The site on this Bacteroidota acylphosphatase posed a problem of mixed chemistry. On a mostly helical surface, valine, leucine and tryptophan lay among acidic, basic and neutral polar groups, so a binder had to cover hydrophobic surface without stranding polar atoms away from water or a partner. The binder was a nanobody (VHH). All structures and effects described here were predicted by computation, and none was tested in an experiment.

Target sequence: MKTVRLIIKGKVQGVFYRATAKDVADLTGVKGWVKNLPDNNVEITATATEETLQKFINWCKQGPPKARVDDVIVEELDLEEFNGFRIIR

Starting nanobody: EVQLVESGGGLVQTGDSLRLSCAASGSSFILFQAAWFRQAPGKQRELVARVTFGESPEYADFAKVRFTISRDTAKQTVYLQMSSLRPEDTAVYYCAVVDGGKLYWGQGTQVTVSS

Computed backbone of the complex, before any changes:
């Protein structure tokens, strides 16, 4: 089990990125949260097995159809457990 | 390309059972991870159940007792067996998979539970 912070850069707000990320997290078993940042990027904190995180990160690099993902910055954090995956305002 | 087709929805009465099917095509080994979601009018789509190859199924709290997810890899099909249905279960039910880094949805099947 690992916890990572992801910063999703690009045209990623207003394109259903957070809602779709929650669907993918729920489907794959990723716990954590997602929120919009003031700089128009998206931040995710994600806890799962390393294998599951790689699959989740691969989706994050594509995003939903209307998104343009320019970069995904990954930072490993100290392990933190969460109860489900939530969208934070 | 993965294509998903749900079936088995319909109008039933409170207390009835219903079995939903999700037939998948476009991959020779499709059901690595699959899930059922549902969306009631005016509500957000929510996970019902998920299955991952080699792991026990996981269920949302409302589904733990009354619903069972299963799969038949030979038929490339995922099922949702629903029992003790309630009006609150009225929703469009969707199956979903992630394959090759892409999220695929079916078209949905309507389940309506009358009192």
């Amino acid at each position: 089990m690992k916890t990572v912070r992801l910063i999703i850069k690009g045209k990623v707000q207003g394109v259903f990125y957070r809602a779709t990320a929650k669907d993918v997290a729920d489907l794959t078993g990723v716990k954590g949260w997602v929120k919009n940042l003031p700089d128009n990027n998206v931040e995710i904190t994600a806890t799962a097995t390393e294998e599951t995180l790689q699959k989740f990160i691969n989706w994050c690099k594509q995003g939903p159809p209307k998104a343009r993902v320019d970069d995904v910055i990954v930072e490993e954090l100290d392990l933190e457990e969460f109860n489900g995956f939530r969208i934070i305002r | 390309e993965v294509q998903l087709v749900e079936s088995g929805g319909g109008l039933v009465q409170t207390g009835d059972s219903l079995r939903l099917s999700c037939a998948a095509s476009g991959s020779s080994f499709i059901l690595f991870q699959a899930a059922w979601f549902r969306q009631a009018p005016g509500k957000q789509r929510e996970l019902v159940a998920r299955v991952t190859f080699g792991e026990s199924p996981e269920y949302a709290d409302f589904a733990k007792v009354r619903f069972t997810i299963s799969r038949d890899t030979a038929k490339q099909t995922v099922y949702l067996q629903m029992s003790s249905l309630r009006p609150e279960d009225t929703a469009v039910y969707y199956c979903a998979v992630v394959d090759g880094g892409k999220l695929y949805w079916g078209q949905g099947t309507q389940v309506t539970v009358s009192s």

Residues were numbered sequentially along each chain, not by an antibody scheme. Each variant was made from, and compared with, the best design up to that point, called the parent.

## Variant 1: arginine 50 to serine

Arg50, in the binder's CDR2, hydrogen-bonded to the backbone of target Asp26 and lay against target Leu27, but was also near the like charge of target Lys31. With serine substituted, predicted binding was reduced, and the parent was kept. The variant could not be placed reliably on the target. Losing arginine's reach and hydrogen bond probably outweighed any relief of repulsion.

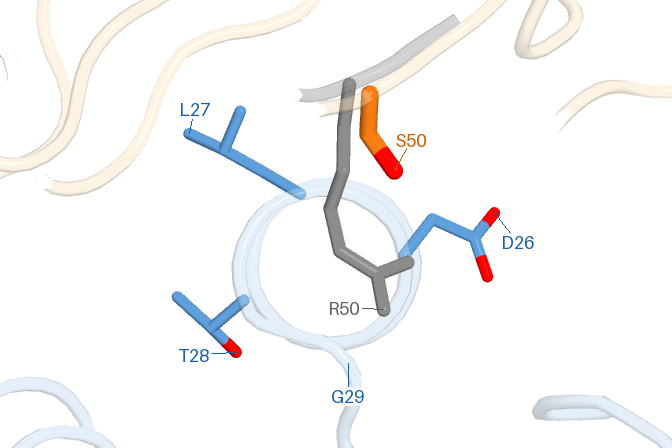
Arginine 50 (old side chain, gray) to serine (new, orange), with target Asp26, Leu27, Thr28 and Gly29 in blue. Throughout, dashed lines are the polar contacts of just the one model drawn; only those that persist from model to model count as bonds in the text.

## Variant 2: valine 98 to glutamine

Val98, in CDR3, rested on target Leu27. Given glutamine here, the binder was expected to bind worse, and the change was dropped. No dependable model of the complex emerged. A polar amide may have been costly to bury beside a leucine side chain, which offers no hydrogen bonds.

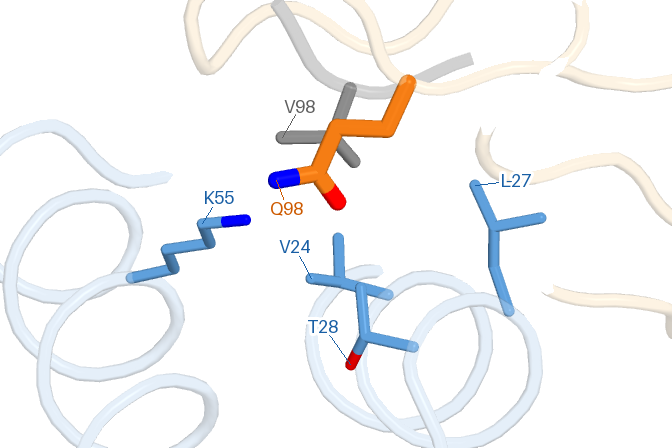
Valine 98 to glutamine, with target Val24, Leu27, Thr28 and Lys55.

## Variant 3: leucine 103 to serine

Leu103 of CDR3 made a hydrophobic contact with target Val24. In the presence of serine, modelled binding appeared diminished, so leucine stayed. The variant's position on the target was uncertain, but a small hydroxyl side chain would plausibly have left the valine poorly covered.

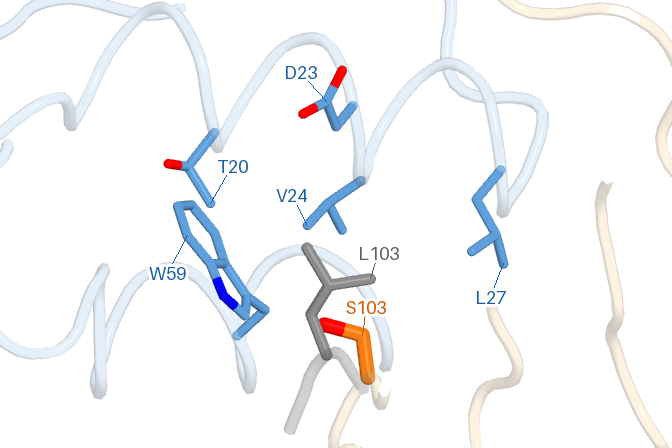
Leucine 103 to serine, overlaid on the parent's pose, with target Val24 and its neighbors.

## Variant 4: glycine 100 to arginine

Gly100, also in CDR3, had no consistent contact with the target. When arginine was introduced, binding was predicted to stay about the same, and the parent was retained. The bound arrangement was too uncertain to show whether the arginine found a partner.

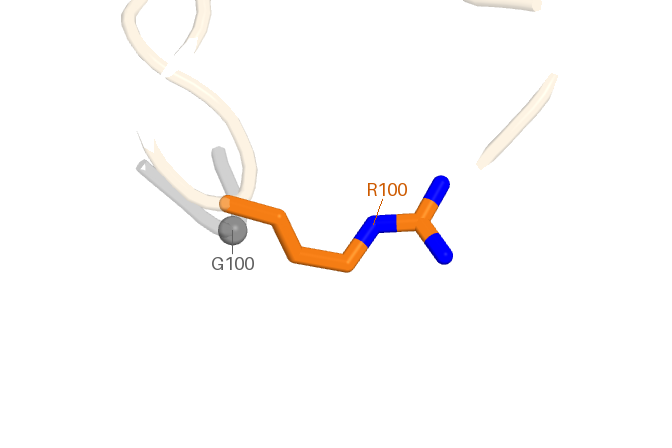
Glycine 100 to arginine, with no target residue near enough to be drawn.

## Variant 5: leucine 103 to phenylalanine

The binder's Leu103, which met target Val24, was exchanged for an aromatic residue. With this change applied, computed binding was reduced, and it was not kept. No contacts could be assigned with confidence. Since serine had also fared worse, the position seemed to depend on leucine's size and shape as well as its hydrophobicity.

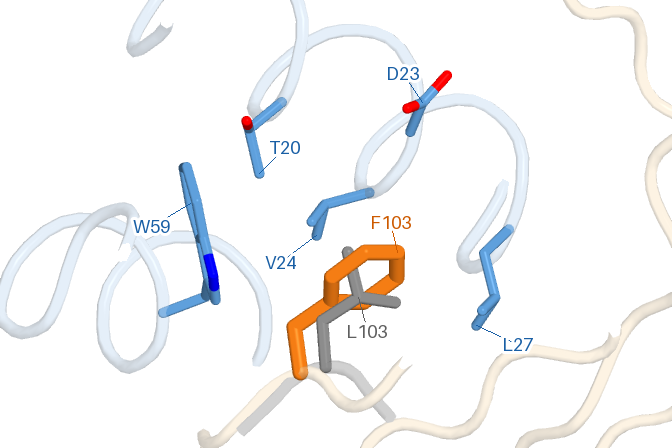
Leucine 103 to phenylalanine, with target Thr20, Asp23, Val24, Leu27 and Trp59.

## Variant 6: arginine 50 to tyrosine

Tyrosine replaced the CDR2 arginine that reached target Leu27 and the Asp26 backbone. So altered, the binder was predicted to bind worse, and arginine remained. The model did not settle on a bound orientation. Although tyrosine can donate a hydrogen bond, its rigid ring probably could not follow the path of arginine's flexible chain.

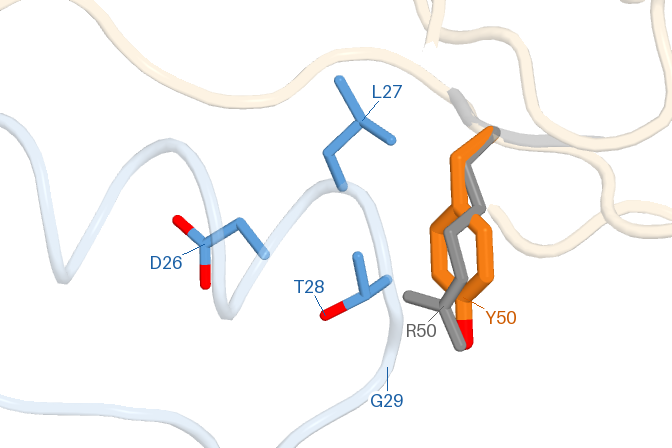
Arginine 50 to tyrosine, overlaid on the parent's pose, with target Asp26 through Gly29.

## Variant 7: arginine 50 to leucine

Here a purely aliphatic side chain took the place of binder Arg50 and its contacts with target Asp26 and Leu27. In the presence of leucine, predicted binding was diminished, leaving the parent unchanged. Placement was again unreliable. Together, the substitutions suggested that neither a hydroxyl nor hydrophobic bulk could stand in for a long hydrogen-bond donor.

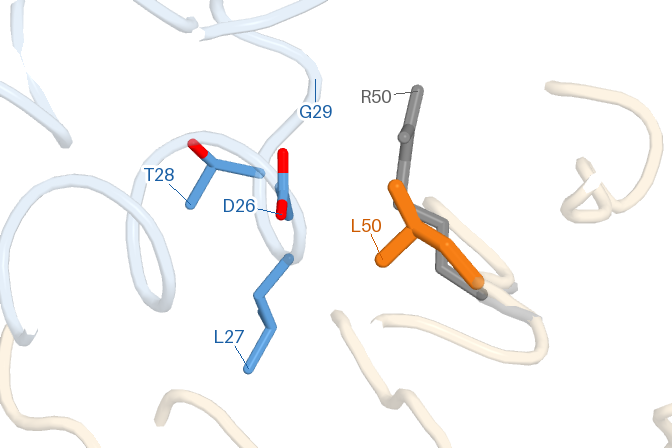
Arginine 50 to leucine, overlaid on the parent's pose, with target Asp26 through Gly29.

## Variant 8: glutamine 33 to phenylalanine

Gln33, in CDR1, lay against target Thr28 and hydrogen-bonded to its backbone. When phenylalanine was introduced, binding was predicted to improve, and this variant became the parent. The ring kept contact with Thr28 and also reached target Leu27, Thr52 and Lys55. Leucine, threonine methyl groups and the aliphatic stem of lysine all offer nonpolar surface, and covering it probably more than repaid the lost hydrogen bond.

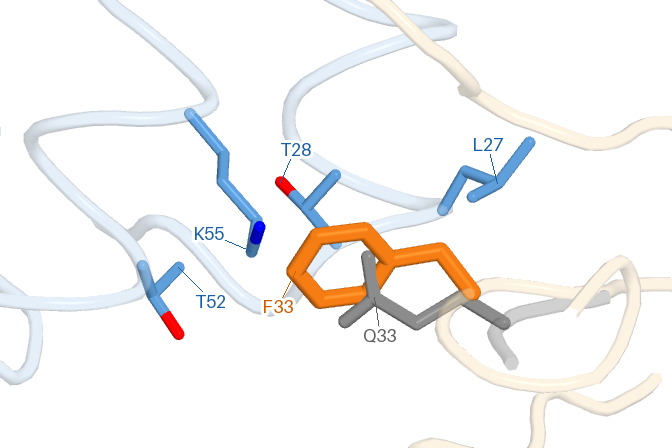
Glutamine 33 to phenylalanine, with target Leu27, Thr28, Thr52 and Lys55.

## Variant 9: valine 98 to leucine

In the new parent, binder Val98 touched target Leu27 and Thr28. With leucine in its place, predicted binding was greatly enhanced, and the change was carried forward alongside Phe33. Leu98 contacted target Val24 and Trp59 instead. Its extra length apparently brought this hydrophobic patch within reach, without the polarity that glutamine had introduced. Binder Arg50 also shifted, giving up target Leu27 and the Asp26 backbone bond and settling against Thr28.

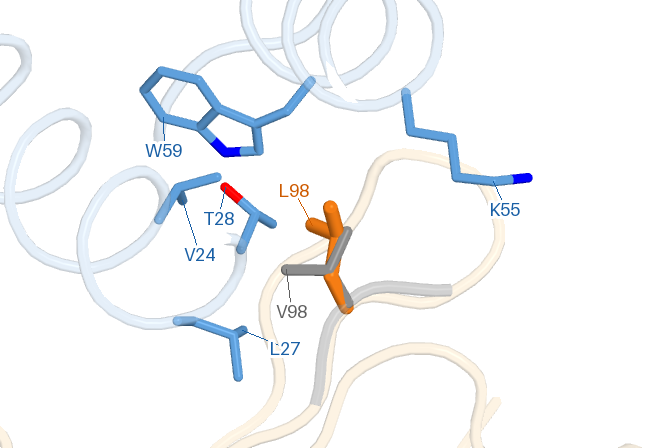
Valine 98 to leucine, with target Val24, Leu27, Thr28, Lys55 and Trp59.

## Variant 10: phenylalanine 32 to alanine

Phe32 of CDR1 leaned on target Lys55. Given alanine, the binder was expected to bind worse, and phenylalanine was retained. Ala32 made no lasting contact, presumably because a methyl group could not cover the lysine as the ring had. Binder Arg50 meanwhile moved its hydrogen bond from the backbone of target Thr28 to that of Asp26 and regained contact with Leu27.

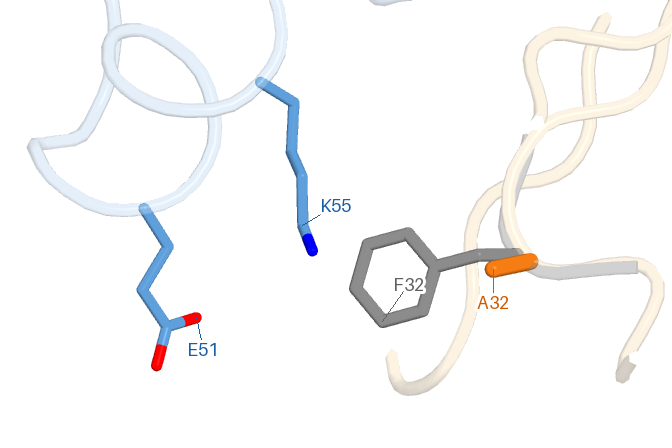
Phenylalanine 32 to alanine, with target Glu51 and Lys55.

## Variant 11: glycine 101 to lysine

Gly101, in CDR3, only grazed target Asn58, Trp59 and Gln62. In the presence of lysine, modelled binding appeared sharply diminished, and the change was discarded. Lys101 lay against Asn58 and Gln62, and binder Arg50 picked up target Leu27. However, the parent's hydrogen bond from the backbone of binder Gly100 to target Gln62 was lost, as was the contact of framework Phe37 with target Asp23. The side chain may have pushed away a loop that needed to lie close.

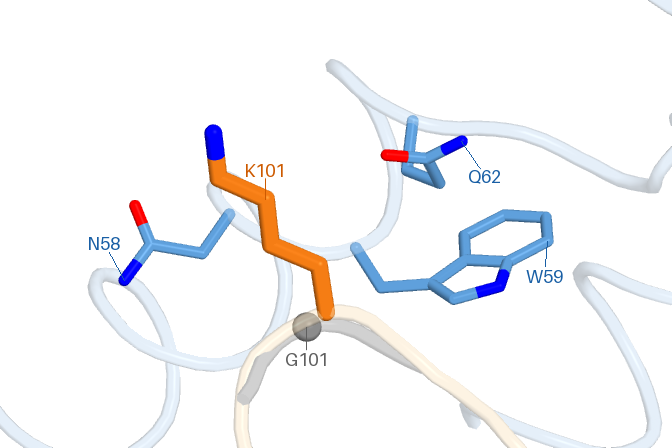
Glycine 101 to lysine, with target Asn58, Trp59 and Gln62.

## Variant 12: glycine 101 to leucine

The same glycine, skimming target Asn58, Trp59 and Gln62, was replaced by an uncharged residue. When leucine was introduced, binding was predicted to weaken greatly, so glycine stayed. Leu101 touched Asn58 and binder Arg50 gained target Leu27, but the bond between binder Gly100 and target Gln62 again disappeared. The shared result pointed to bulk, or the loss of glycine's backbone freedom, more than to charge.

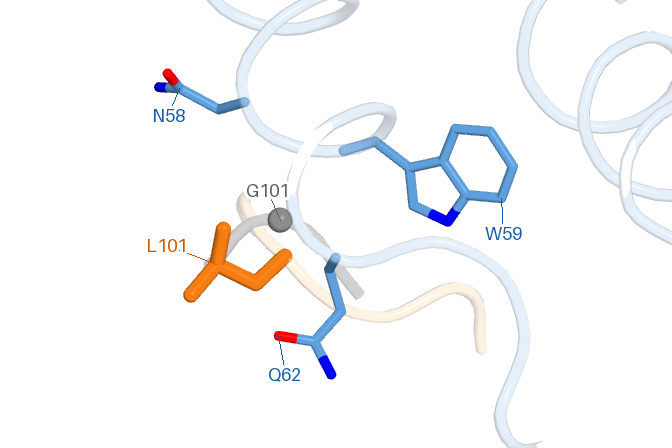
Glycine 101 to leucine, with target Asn58, Trp59 and Gln62.

## Variant 13: leucine 103 to phenylalanine

This change recurred in the parent carrying Phe33 and Leu98, where Leu103 still met target Val24. With phenylalanine applied, computed binding was reduced, and leucine was kept. The ring contacted target Asp23, Val24 and Leu27, and binder Arg50 gained a hydrogen bond to the Leu27 backbone. These added contacts did not explain the decline, though the ring may have crowded the site or screened Asp23 from water.

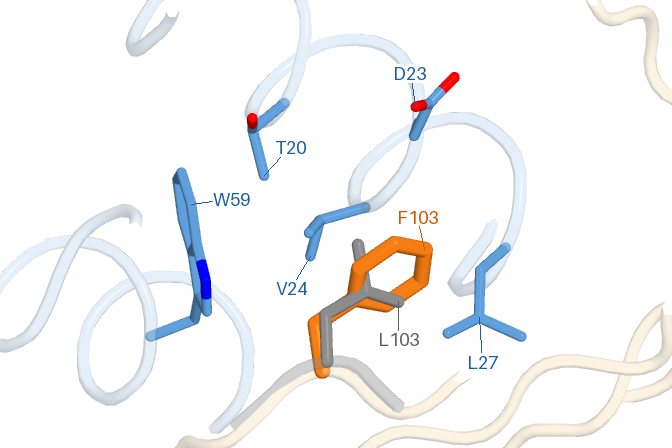
Leucine 103 to phenylalanine, with target Thr20, Asp23, Val24, Leu27 and Trp59.

## Variant 14: glycine 100 to phenylalanine

In this parent, binder Gly100 hydrogen-bonded through its backbone to target Gln62. Given phenylalanine, the binder was predicted to bind worse, and the change was dropped. The bond survived and the ring added no contact, so the contacts left the loss unexplained. An exposed hydrophobic ring may have been less tolerable than arginine, although arginine had been tried in a different parent.

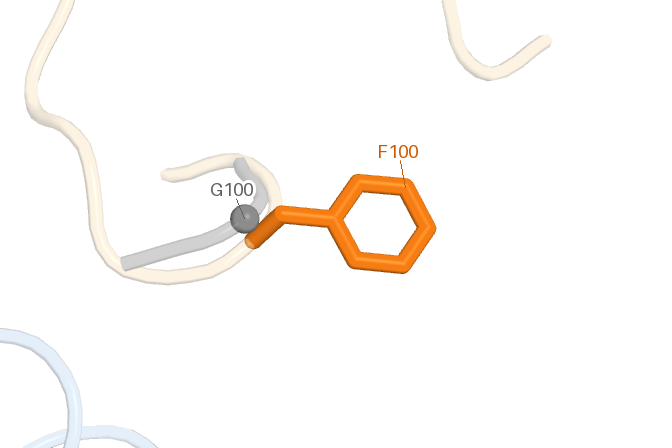
Glycine 100 to phenylalanine, with no target residue near enough to be drawn.

## Variant 15: arginine 50 to glutamine

Binder Arg50 now lay against target Thr28 and Gly29 and hydrogen-bonded to the Thr28 backbone. In the presence of glutamine, predicted binding was severely diminished, and arginine was retained. No trustworthy bound structure resulted. Glutamine is a flexible donor but is shorter and neutral, so this variant, like the serine, tyrosine and leucine ones, suggested a need for arginine's reach and guanidinium group.

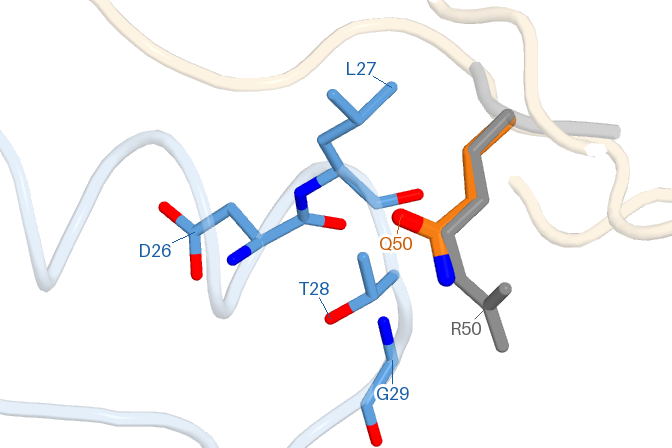
Arginine 50 to glutamine, overlaid on the parent's pose, with target Asp26 through Gly29.

## Variant 16: phenylalanine 32 to leucine

The binder's Phe32, resting on target Lys55, was exchanged for a branched aliphatic residue. When leucine was introduced, binding was expected to weaken greatly, and the parent stood. Like alanine, Leu32 held no stable contact, and binder Arg50 traded its bond to the target's Thr28 backbone for one to the Asp26 backbone and a contact with Leu27. A broad, flat ring therefore seemed to matter more than hydrophobicity alone. The contacts did not reveal why leucine cost more than alanine.

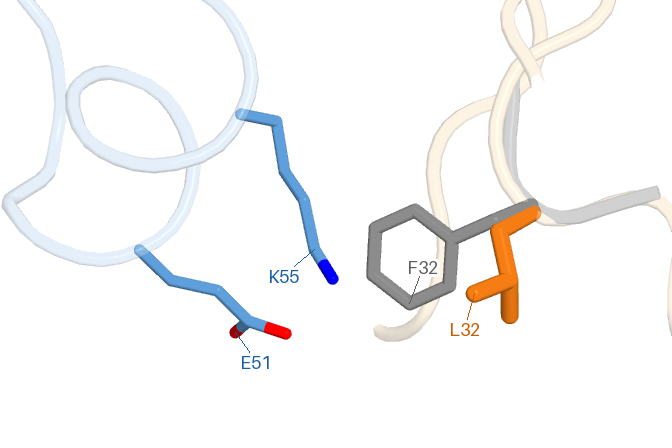
Phenylalanine 32 to leucine, with target Glu51 and Lys55.

## Variant 17: alanine 34 to histidine

Ala34, in CDR1, made only glancing contact with target Leu27. With histidine substituted, predicted binding was enhanced, and the change was kept. His34 itself remained only marginally in touch with Leu27, but binder Arg50 gained a hydrogen bond to that residue's backbone, and binder Ala96 came against it. The benefit was thus probably indirect, perhaps through a small adjustment of the neighboring binder residues.

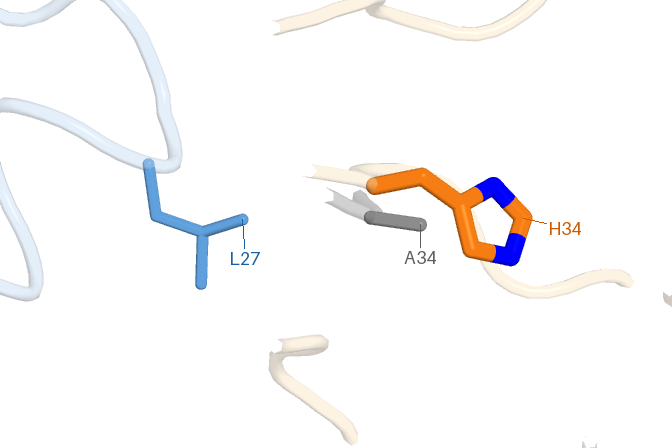
Alanine 34 to histidine, with target Leu27.

## The final design and the target's preferences

The best design overall was variant 17, which combined glutamine 33 to phenylalanine, valine 98 to leucine and alanine 34 to histidine. It was predicted to bind far better than the starting nanobody, and its interface was modelled with confidence.

Final sequence: EVQLVESGGGLVQTGDSLRLSCAASGSSFILFFHAWFRQAPGKQRELVARVTFGESPEYADFAKVRFTISRDTAKQTVYLQMSSLRPEDTAVYYCAVLDGGKLYWGQGTQVTVSS

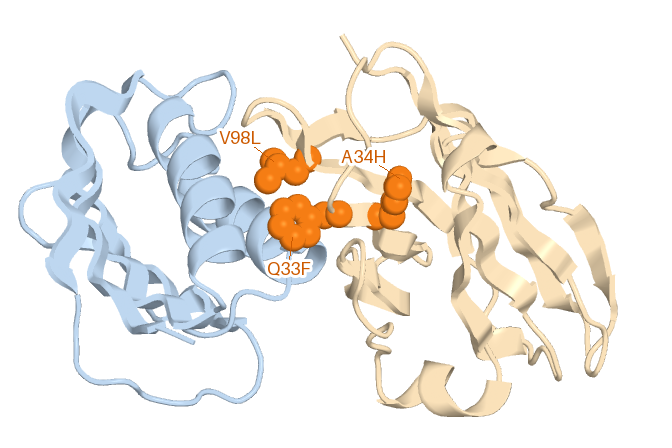
The final complex, with the target in pale blue, the binder in pale orange and the side chains that differ from the start as orange spheres.

The predictions favored a well-fitted hydrophobic center. Binder Phe33 spanned target Leu27, Thr28, Thr52 and Lys55, while Leu98 reached target Val24 and Trp59, and Leu103 also covered Val24. Small alanines at binder positions 35 and 96 met target Leu27, with histidine at 34 apparently helping indirectly. Position 32 favored an aromatic ring, which lay against target Glu51 and Lys55.

Around this center, the models favored arginine at binder position 50, bonding to the backbone of target Leu27 and Thr28, and glycines at 100 and 101, where the loop's backbone bonded to target Gln62. Binder Arg45 and Glu58 formed salt bridges with target Asp23 and Lys31, respectively, and framework Phe37, Leu47 and Trp105 together covered target Asp23, Asp26 and Leu27, although none of these binder residues was varied.

The predictions disfavored polar residues at 98 or 103, an aromatic ring at 100 or 103, smaller aliphatic residues at 32, bulky side chains at 101 and every replacement tried for Arg50. Added size tended to help where it reached nonpolar target surface, but extra contacts alone did not ensure better predicted binding.